The target is the lipoic acid-binding regulatory protein from Syntrophus, and the chain shown may be only one domain of it.

Target sequence: MNDRMFVHPLYAKPNVEYPCRWIYKVIGIDREQILLAIEEVMQQRPCEIRYSRSSAKGKYHSFSLEMTLHSDDQRLSIYEALMRHPAVRIVL

The binder is an antibody Fv, with a heavy chain (HC) and a light chain (LC). Residues are counted straight along each chain, not by an antibody numbering scheme.

Starting binder, HC and LC: VH: QVHLQQSGAELLRPGTSVKMSCKASGYDVTDYYMGWTKQRPGHGLEWIGDINPEDGSTNYNEKFKGKATLTADKSSSTAYMQFSSLTSEDSAIYYCARLRQISKTYRLIDYWGQGTSVTVSS VL: DIILTQDELSNPVTSGESVSISCRSSKSVLNDLGVYGLNWFLQRPGQSPQLLIYLTFKRFSGVSDRFSGSGSGTDFTLEISRVKAEDVGVYYCQQYSNNRITFGGGTKLEIK

The site on the target combines a helix, a strand and the loop between them. The helix offers Arg31, Glu32, Leu35, Leu36 and Glu39, so greasy leucines sit among acidic glutamates. The loop offers Gln44, Arg45, Pro46 and Cys47, and the strand brings Glu48, Ile49, Arg50 and Tyr51, with Phe63 nearby. In the starting model the LC lies mostly over the helix, and the HC covers the loop and reaches Glu39 and Ile49. Every structure and every binding outcome here comes from computation; nothing has been measured.

Round 1 puts threonine in place of LC Leu55, in CDR-L2. Leu55 packs against target Leu35. In the binder, when compared with the current lead, this mutation is predicted to produce much looser binding, so the lead stays. The model no longer settles on a dependable placement for Thr55. Probably a smaller, more polar side chain is a poor partner for a leucine.

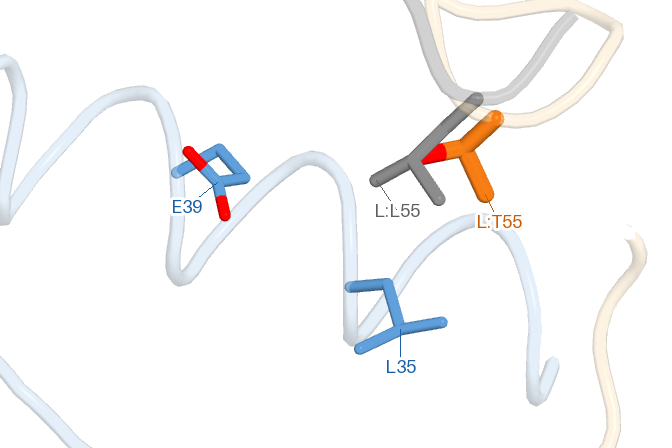
LC Leu55 (gray) and its threonine replacement (orange) near target Leu35 and Glu39 (blue). Dashes in these pictures mark polar contacts in a single prediction; the text counts only contacts that most of the models share.

Round 2 moves to CDR-H1, with isoleucine in place of HC Tyr32. The tyrosine side chain hydrogen-bonds to the backbone of target Gln44. Effect on the binder's predicted hold on the target: much looser. The lead is unchanged, and the model gives no trustworthy contacts for Ile32. Isoleucine has no polar group with which to replace that hydrogen bond, which likely matters.

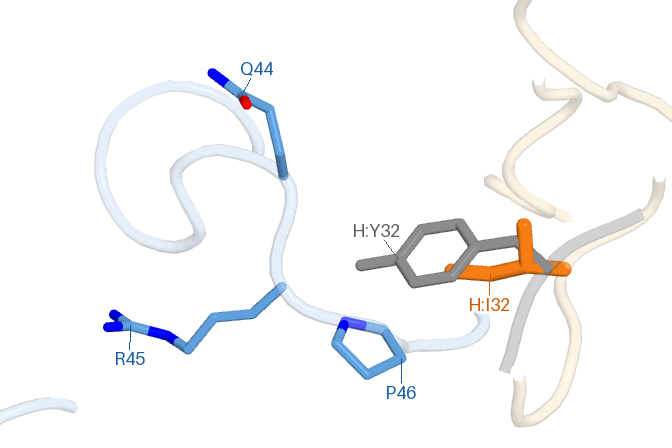
Isoleucine in place of HC Tyr32, laid onto the earlier design's pose, with target Gln44, Arg45 and Pro46.

Round 3 pairs two mutations: asparagine in place of HC Tyr111, in CDR-H3, and alanine in place of LC Leu55. Tyr111 hydrogen-bonds to target Gln44, while Leu55 packs on target Leu35. The predicted binding call for the pair is a heavy loss, and the lead stays. Neither new residue has a reliable position. Both side chains shrink, which may cost contact, but the pair can't be split into separate effects.

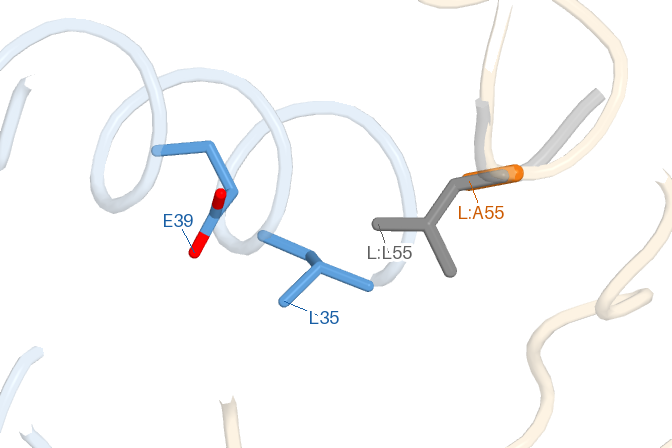
Alanine in place of LC Leu55, laid onto the earlier design's pose, with target Leu35 and Glu39.

Round 4 returns to HC Tyr32, still hydrogen-bonded to the Gln44 backbone, and puts valine there. The binder bearing this mutation is predicted to underperform the current lead by a wide margin, so it is set aside. Val32 has no well-defined contacts in the model. Like isoleucine, valine is aliphatic and can't form the side-chain hydrogen bond, and the same inference covers both.

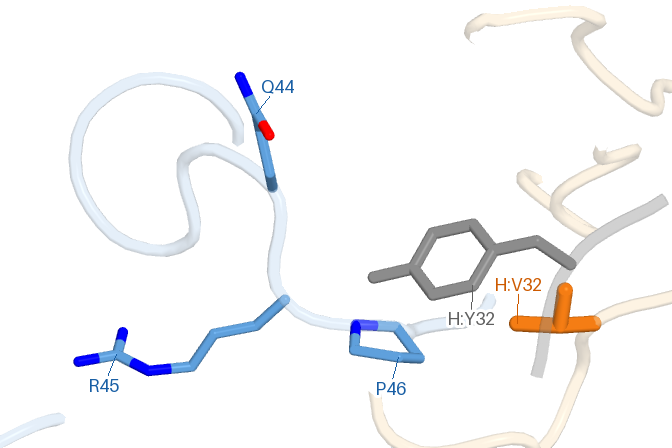
Valine in place of HC Tyr32, with target Gln44, Arg45 and Pro46.

Round 5 changes two LC neighbors: arginine in place of Tyr54, a framework residue, and methionine in place of Leu55. Tyr54 hydrogen-bonds to target Glu39 and packs on it; Leu55 packs on target Leu35. The double variant — drop; it is predicted to bind the target far worse. Neither replacement can be placed with confidence. Arginine's charge is opposite to that of Glu39, so charge alone evidently doesn't rescue this pair, and I can't say which mutation does the harm.

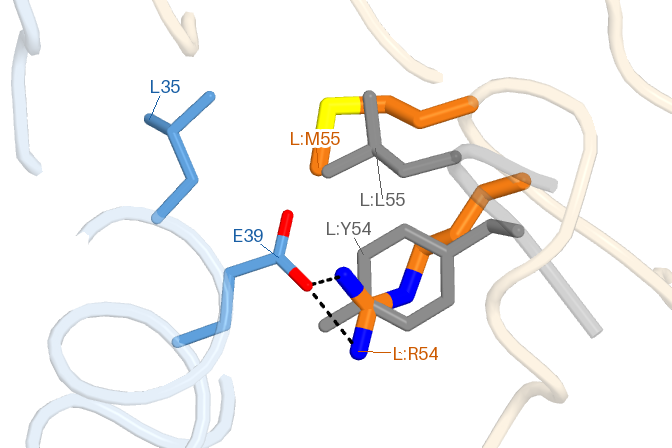
Arginine in place of LC Tyr54 and methionine in place of LC Leu55, with target Leu35 and Glu39.

Round 6 combines leucine in place of HC Ser103, in CDR-H3, with isoleucine in place of LC Leu33, in CDR-L1. Ser103 only grazes target Glu48 and Ile49. Leu33 does much more: its backbone hydrogen-bonds to target Arg31, and it packs on Leu35, Ile49, Arg50 and Phe63. My guess, from the model, is that the pair weakens binding severely; the lead stays. The contacts of both new residues are left unresolved. Isoleucine is as greasy as leucine but differently branched, so shape may matter at 33, though Leu103 could equally be at fault.

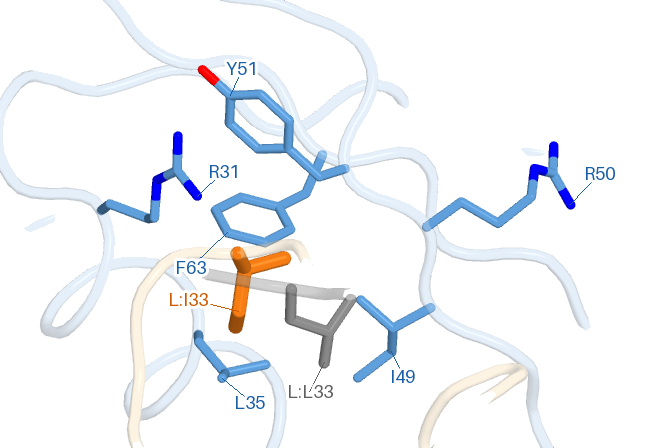
Isoleucine in place of LC Leu33, laid onto the earlier design's pose, with target Arg31, Leu35, Ile49, Arg50, Tyr51 and Phe63.

Round 7 puts glycine in place of LC Val35, also in CDR-L1. Val35 packs on target Glu32 and Leu35. Glycine here, when compared with the current lead, is predicted to produce far looser binding, and the lead is kept. The model offers no dependable pose for Gly35. Glycine has no side chain to set against Leu35, which is the likely cost.

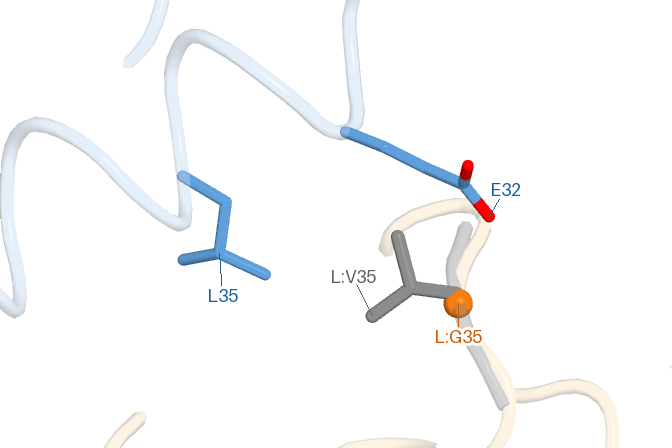
Glycine in place of LC Val35, laid onto the earlier design's pose, with target Glu32 and Leu35.

Round 8 makes two LC mutations: proline in place of Gly37, in CDR-L1, and leucine in place of Lys58, in CDR-L2. Gly37 has no lasting contact with the target; Lys58 packs on target Leu36 and Glu40. Effect on the predicted hold on the target: looser, though not drastically. The lead stays. Leu58 keeps Leu36 but loses Glu40, and Pro37 still touches nothing. Elsewhere, HC Tyr32 gains packing on Pro46, while LC Val35 loses Glu32 and LC Leu55 loses Leu35. Proline's rigidity may disturb the loop, but the pair leaves that open.

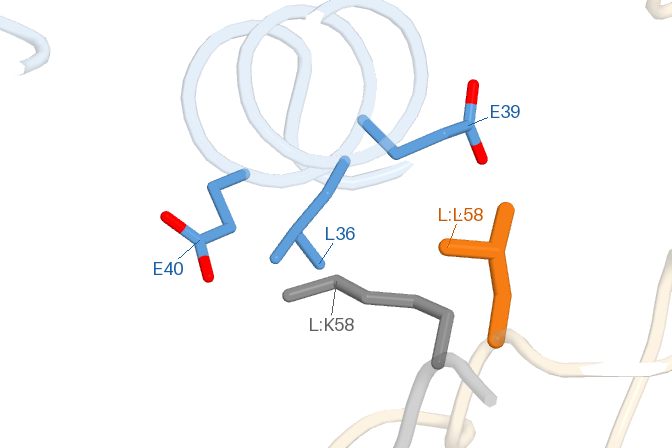
Leucine in place of LC Lys58, with target Leu36, Glu39 and Glu40.

Round 9 places tyrosine at HC Asp31, in CDR-H1, and leucine at LC Tyr54. Asp31 packs on target Pro46, and Tyr54 both packs on and hydrogen-bonds to target Glu39. The predicted binding call for the pair is a large loss; the lead is unchanged. No firm contacts emerge for either residue. Leucine can't hydrogen-bond to Glu39 through its side chain, a plausible part of the cost, but the bulkier Tyr31 is not cleared.

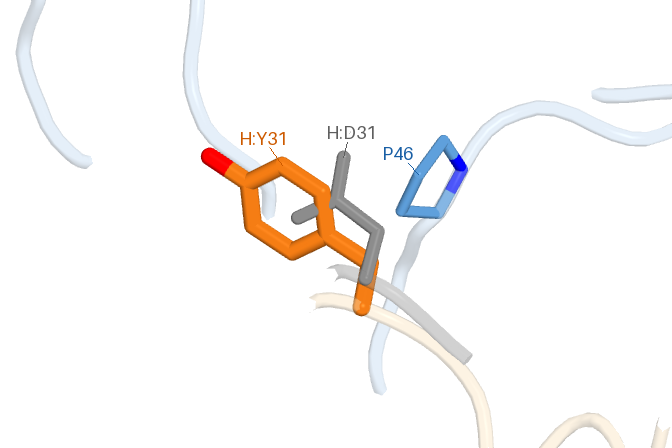
Tyrosine in place of HC Asp31, with target Pro46.

Round 10 puts tyrosine in place of LC Phe57, in CDR-L2. Phe57 packs on target Glu32. The binder bearing this mutation is predicted to outperform the current lead, and it becomes the new lead. Tyr57 packs on Glu32 just as phenylalanine does, so the listed contacts don't explain the gain. Perhaps a polar hydroxyl simply suits a place beside a glutamate better.

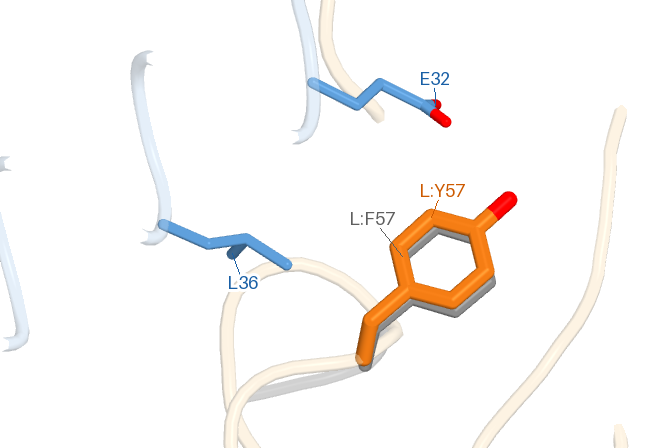
Tyrosine in place of LC Phe57, with target Glu32 and Leu36.

Round 11 builds on that lead with lysine in place of HC Arg107, in CDR-H3, and leucine in place of LC Lys58. Arg107 has no steady target contact. Lys58 packs on target Leu36, Glu39 and Glu40, and forms a salt bridge with Glu40. The double variant — keeper; it is predicted to bind the target better, and both mutations are carried forward. Leu58 still packs on Leu36 and Glu39, without the salt bridge. HC Tyr111 gains packing on Gln44 and LC Val35 on Arg31, while LC Leu55 loses Leu35. A greasy residue against Leu36 may offset the lost charge pair, but Lys107 could share the credit.

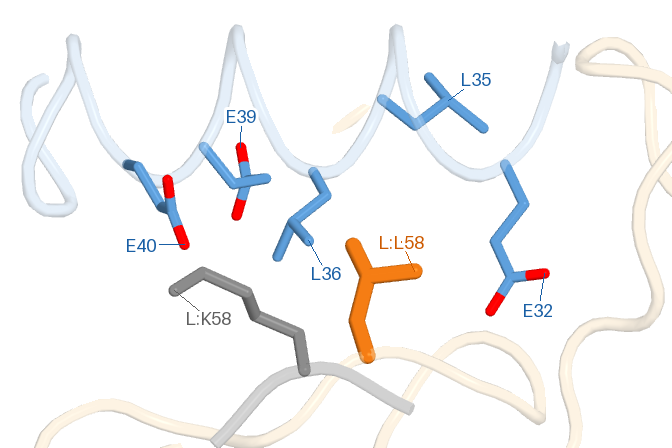
Leucine in place of LC Lys58, with target Glu32, Leu35, Leu36, Glu39 and Glu40.

Round 12 puts serine in place of LC Leu58, which now packs on target Leu36 and Glu39. My guess, from the prediction, is that serine weakens binding greatly, so Leu58 stays in the lead. The model can't fix Ser58 against the target. Serine is small and polar, and it probably leaves Leu36 without a greasy partner.

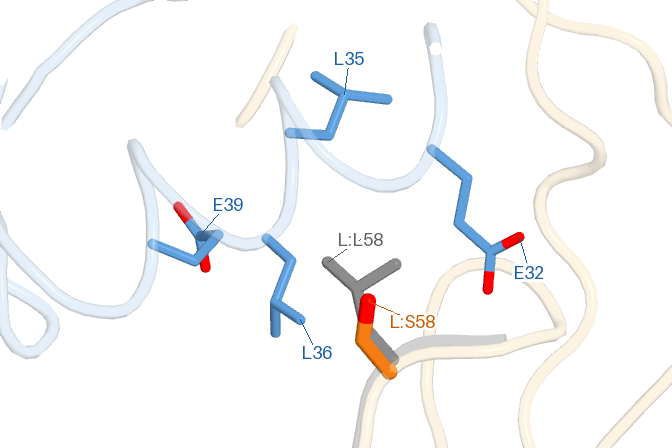
Serine in place of LC Leu58, laid onto the earlier design's pose, with target Glu32, Leu35, Leu36 and Glu39.

Round 13 puts methionine in place of HC Arg98, in CDR-H3. Arg98 makes only slight contact with target Gln44. Against the current lead, methionine is predicted to produce looser binding, and the lead stays. Met98 has no lasting contact. HC Tyr111 loses both its hydrogen bond to Gln44 and its packing there, and LC Leu58 loses Glu39. Removing arginine's charge and polarity may upset the neighborhood of Gln44.

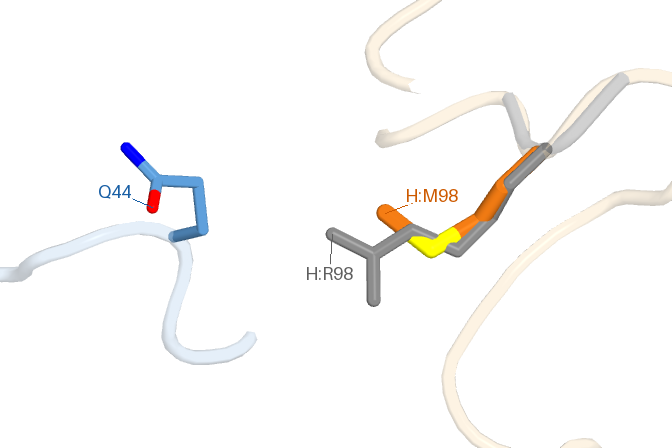
Methionine in place of HC Arg98, with target Gln44.

Round 14 changes two LC residues: glutamate in place of Tyr54 and proline in place of Ser61, in CDR-L2. Tyr54 packs on and hydrogen-bonds to target Glu39; Ser61 just brushes target Gln44. Effect on the predicted hold on the target: much looser. The lead stays, and neither new residue has a convincing pose. Glutamate facing Glu39 sets like charges together, a likely penalty, though Pro61 may contribute.

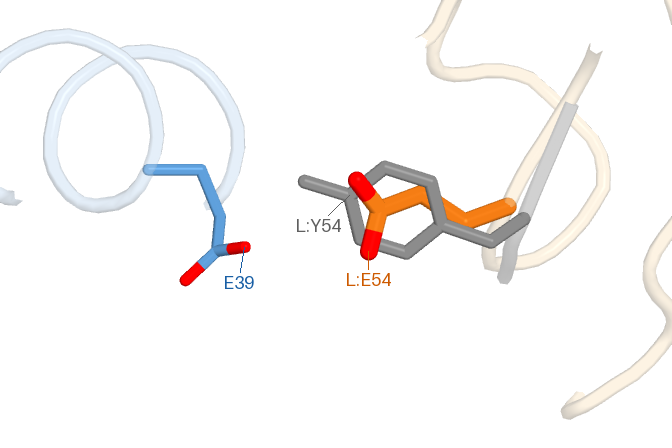
Glutamate in place of LC Tyr54, laid onto the earlier design's pose, with target Glu39.

Round 15 puts valine in place of HC Leu108, in CDR-H3, a residue with no steady target contact. The predicted binding call is a gain, and Val108 enters the new lead. Valine doesn't touch the target either. However, the LC Tyr57 side chain now hydrogen-bonds to the backbone of target Glu32, while LC Val35 loses its packing on Arg31. The effect must be indirect, and the contacts don't show how it travels.

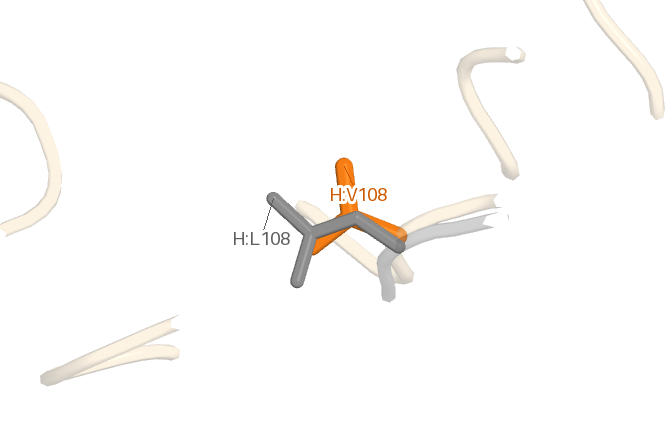
Valine in place of HC Leu108, with no target residue close enough to be drawn.

Round 16 joins leucine in place of HC Arg100, in CDR-H3, to histidine in place of LC Tyr57. Arg100 forms a salt bridge with target Glu39 and packs on Gln44; Tyr57 packs on target Glu32 and hydrogen-bonds to its backbone. The binder bearing both is predicted to underperform the current lead badly, and the lead is kept. Neither replacement settles into a clear pose. Uncharged leucine can't form the salt bridge, a probable cost, but histidine's share is unknown.

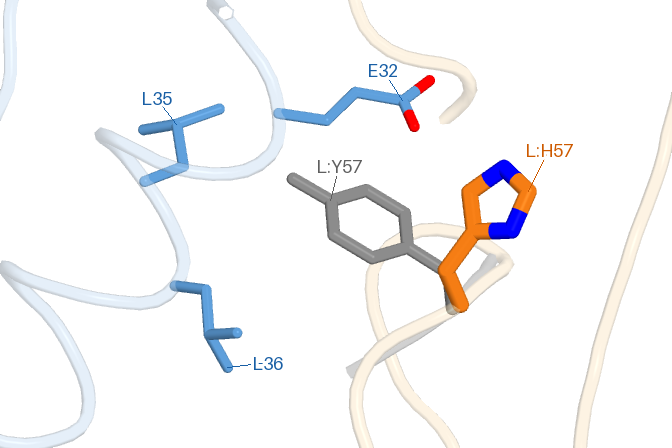
Histidine in place of LC Tyr57, laid onto the earlier design's pose, with target Glu32, Leu35 and Leu36.

Round 17 puts glycine in place of HC Asp31, which packs on target Pro46. The variant — no gain, no loss; predicted binding is about the same, and the lead keeps Asp31. Gly31 merely skims Pro46, but HC Tyr32 now packs there and HC Arg98 hydrogen-bonds to Gln44. Those new contacts may compensate for the lost side chain.

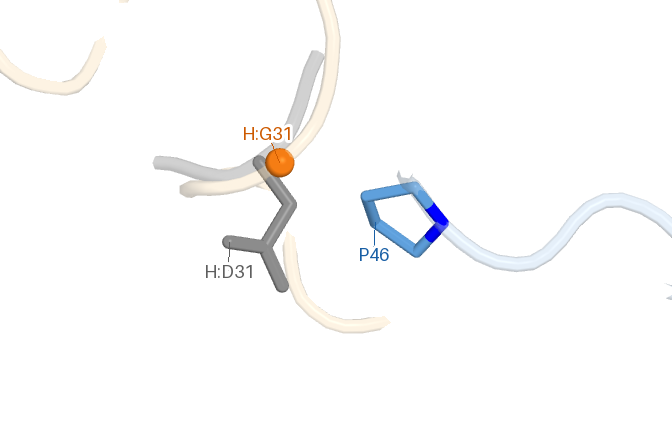
Glycine in place of HC Asp31, with target Pro46.

Round 18 puts threonine in place of HC Arg98, which only lightly meets target Gln44. My guess, from the model, is that threonine weakens binding strongly; the lead stays. Thr98 has no lasting target contact. LC Val35 gains Arg31 and LC Leu58 gains Leu35, yet HC Tyr111 loses its hydrogen bond to Gln44 and LC Tyr57 loses the one to the Glu32 backbone. As with methionine, the arginine's charge is gone, and the polar contacts seem to suffer.

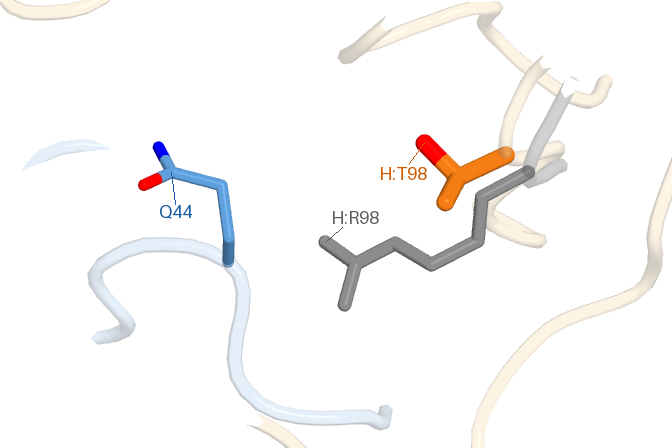
Threonine in place of HC Arg98, with target Gln44.

The overall best is therefore the lead from round 15, carrying LC Tyr57, LC Leu58, HC Lys107 and HC Val108. It is predicted to bind far better than the starting binder, with a confidently modelled interface.

Final binder, HC and LC: VH: QVHLQQSGAELLRPGTSVKMSCKASGYDVTDYYMGWTKQRPGHGLEWIGDINPEDGSTNYNEKFKGKATLTADKSSSTAYMQFSSLTSEDSAIYYCARLRQISKTYKVIDYWGQGTSVTVSS VL: DIILTQDELSNPVTSGESVSISCRSSKSVLNDLGVYGLNWFLQRPGQSPQLLIYLTYLRFSGVSDRFSGSGSGTDFTLEISRVKAEDVGVYYCQQYSNNRITFGGGTKLEIK

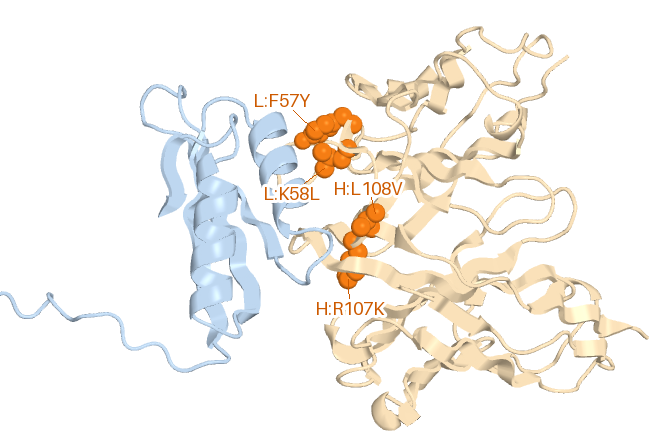
The whole final complex, with the target in pale blue, the binder in pale orange and the side chains that differ from the start as orange spheres.

What does this target want from a binder? Over the helix, the predictions favor greasy side chains facing the leucines. LC Val35 should keep its side chain, and LC 58 favors leucine over serine beside Leu36; its advantage over lysine is less certain, because both tests of that swap came with a partner. At LC 55, threonine fails alone in the starting background, while alanine and methionine fail only in pairs. LC Leu33 has the broadest contacts, but its one test was also paired.

Near the glutamates, polar aromatics look useful. LC 57 favors tyrosine over phenylalanine, and LC Tyr54 is best kept beside Glu39, though every test there was paired. HC Arg100 supplies the matching charge for Glu39; its only replacement also came with a partner.

At the Gln44 loop, HC Tyr32 needs its hydrogen-bonding side chain, and HC Arg98 is worth keeping despite its slight contact. HC Tyr111 probably belongs with them, on paired evidence. HC 31 tolerates glycine. Avoid aliphatic residues at HC 32, loss of the arginine at HC 98, and small or polar replacements against the leucines. Val108 is a reminder that a residue with no target contact can still shift the prediction.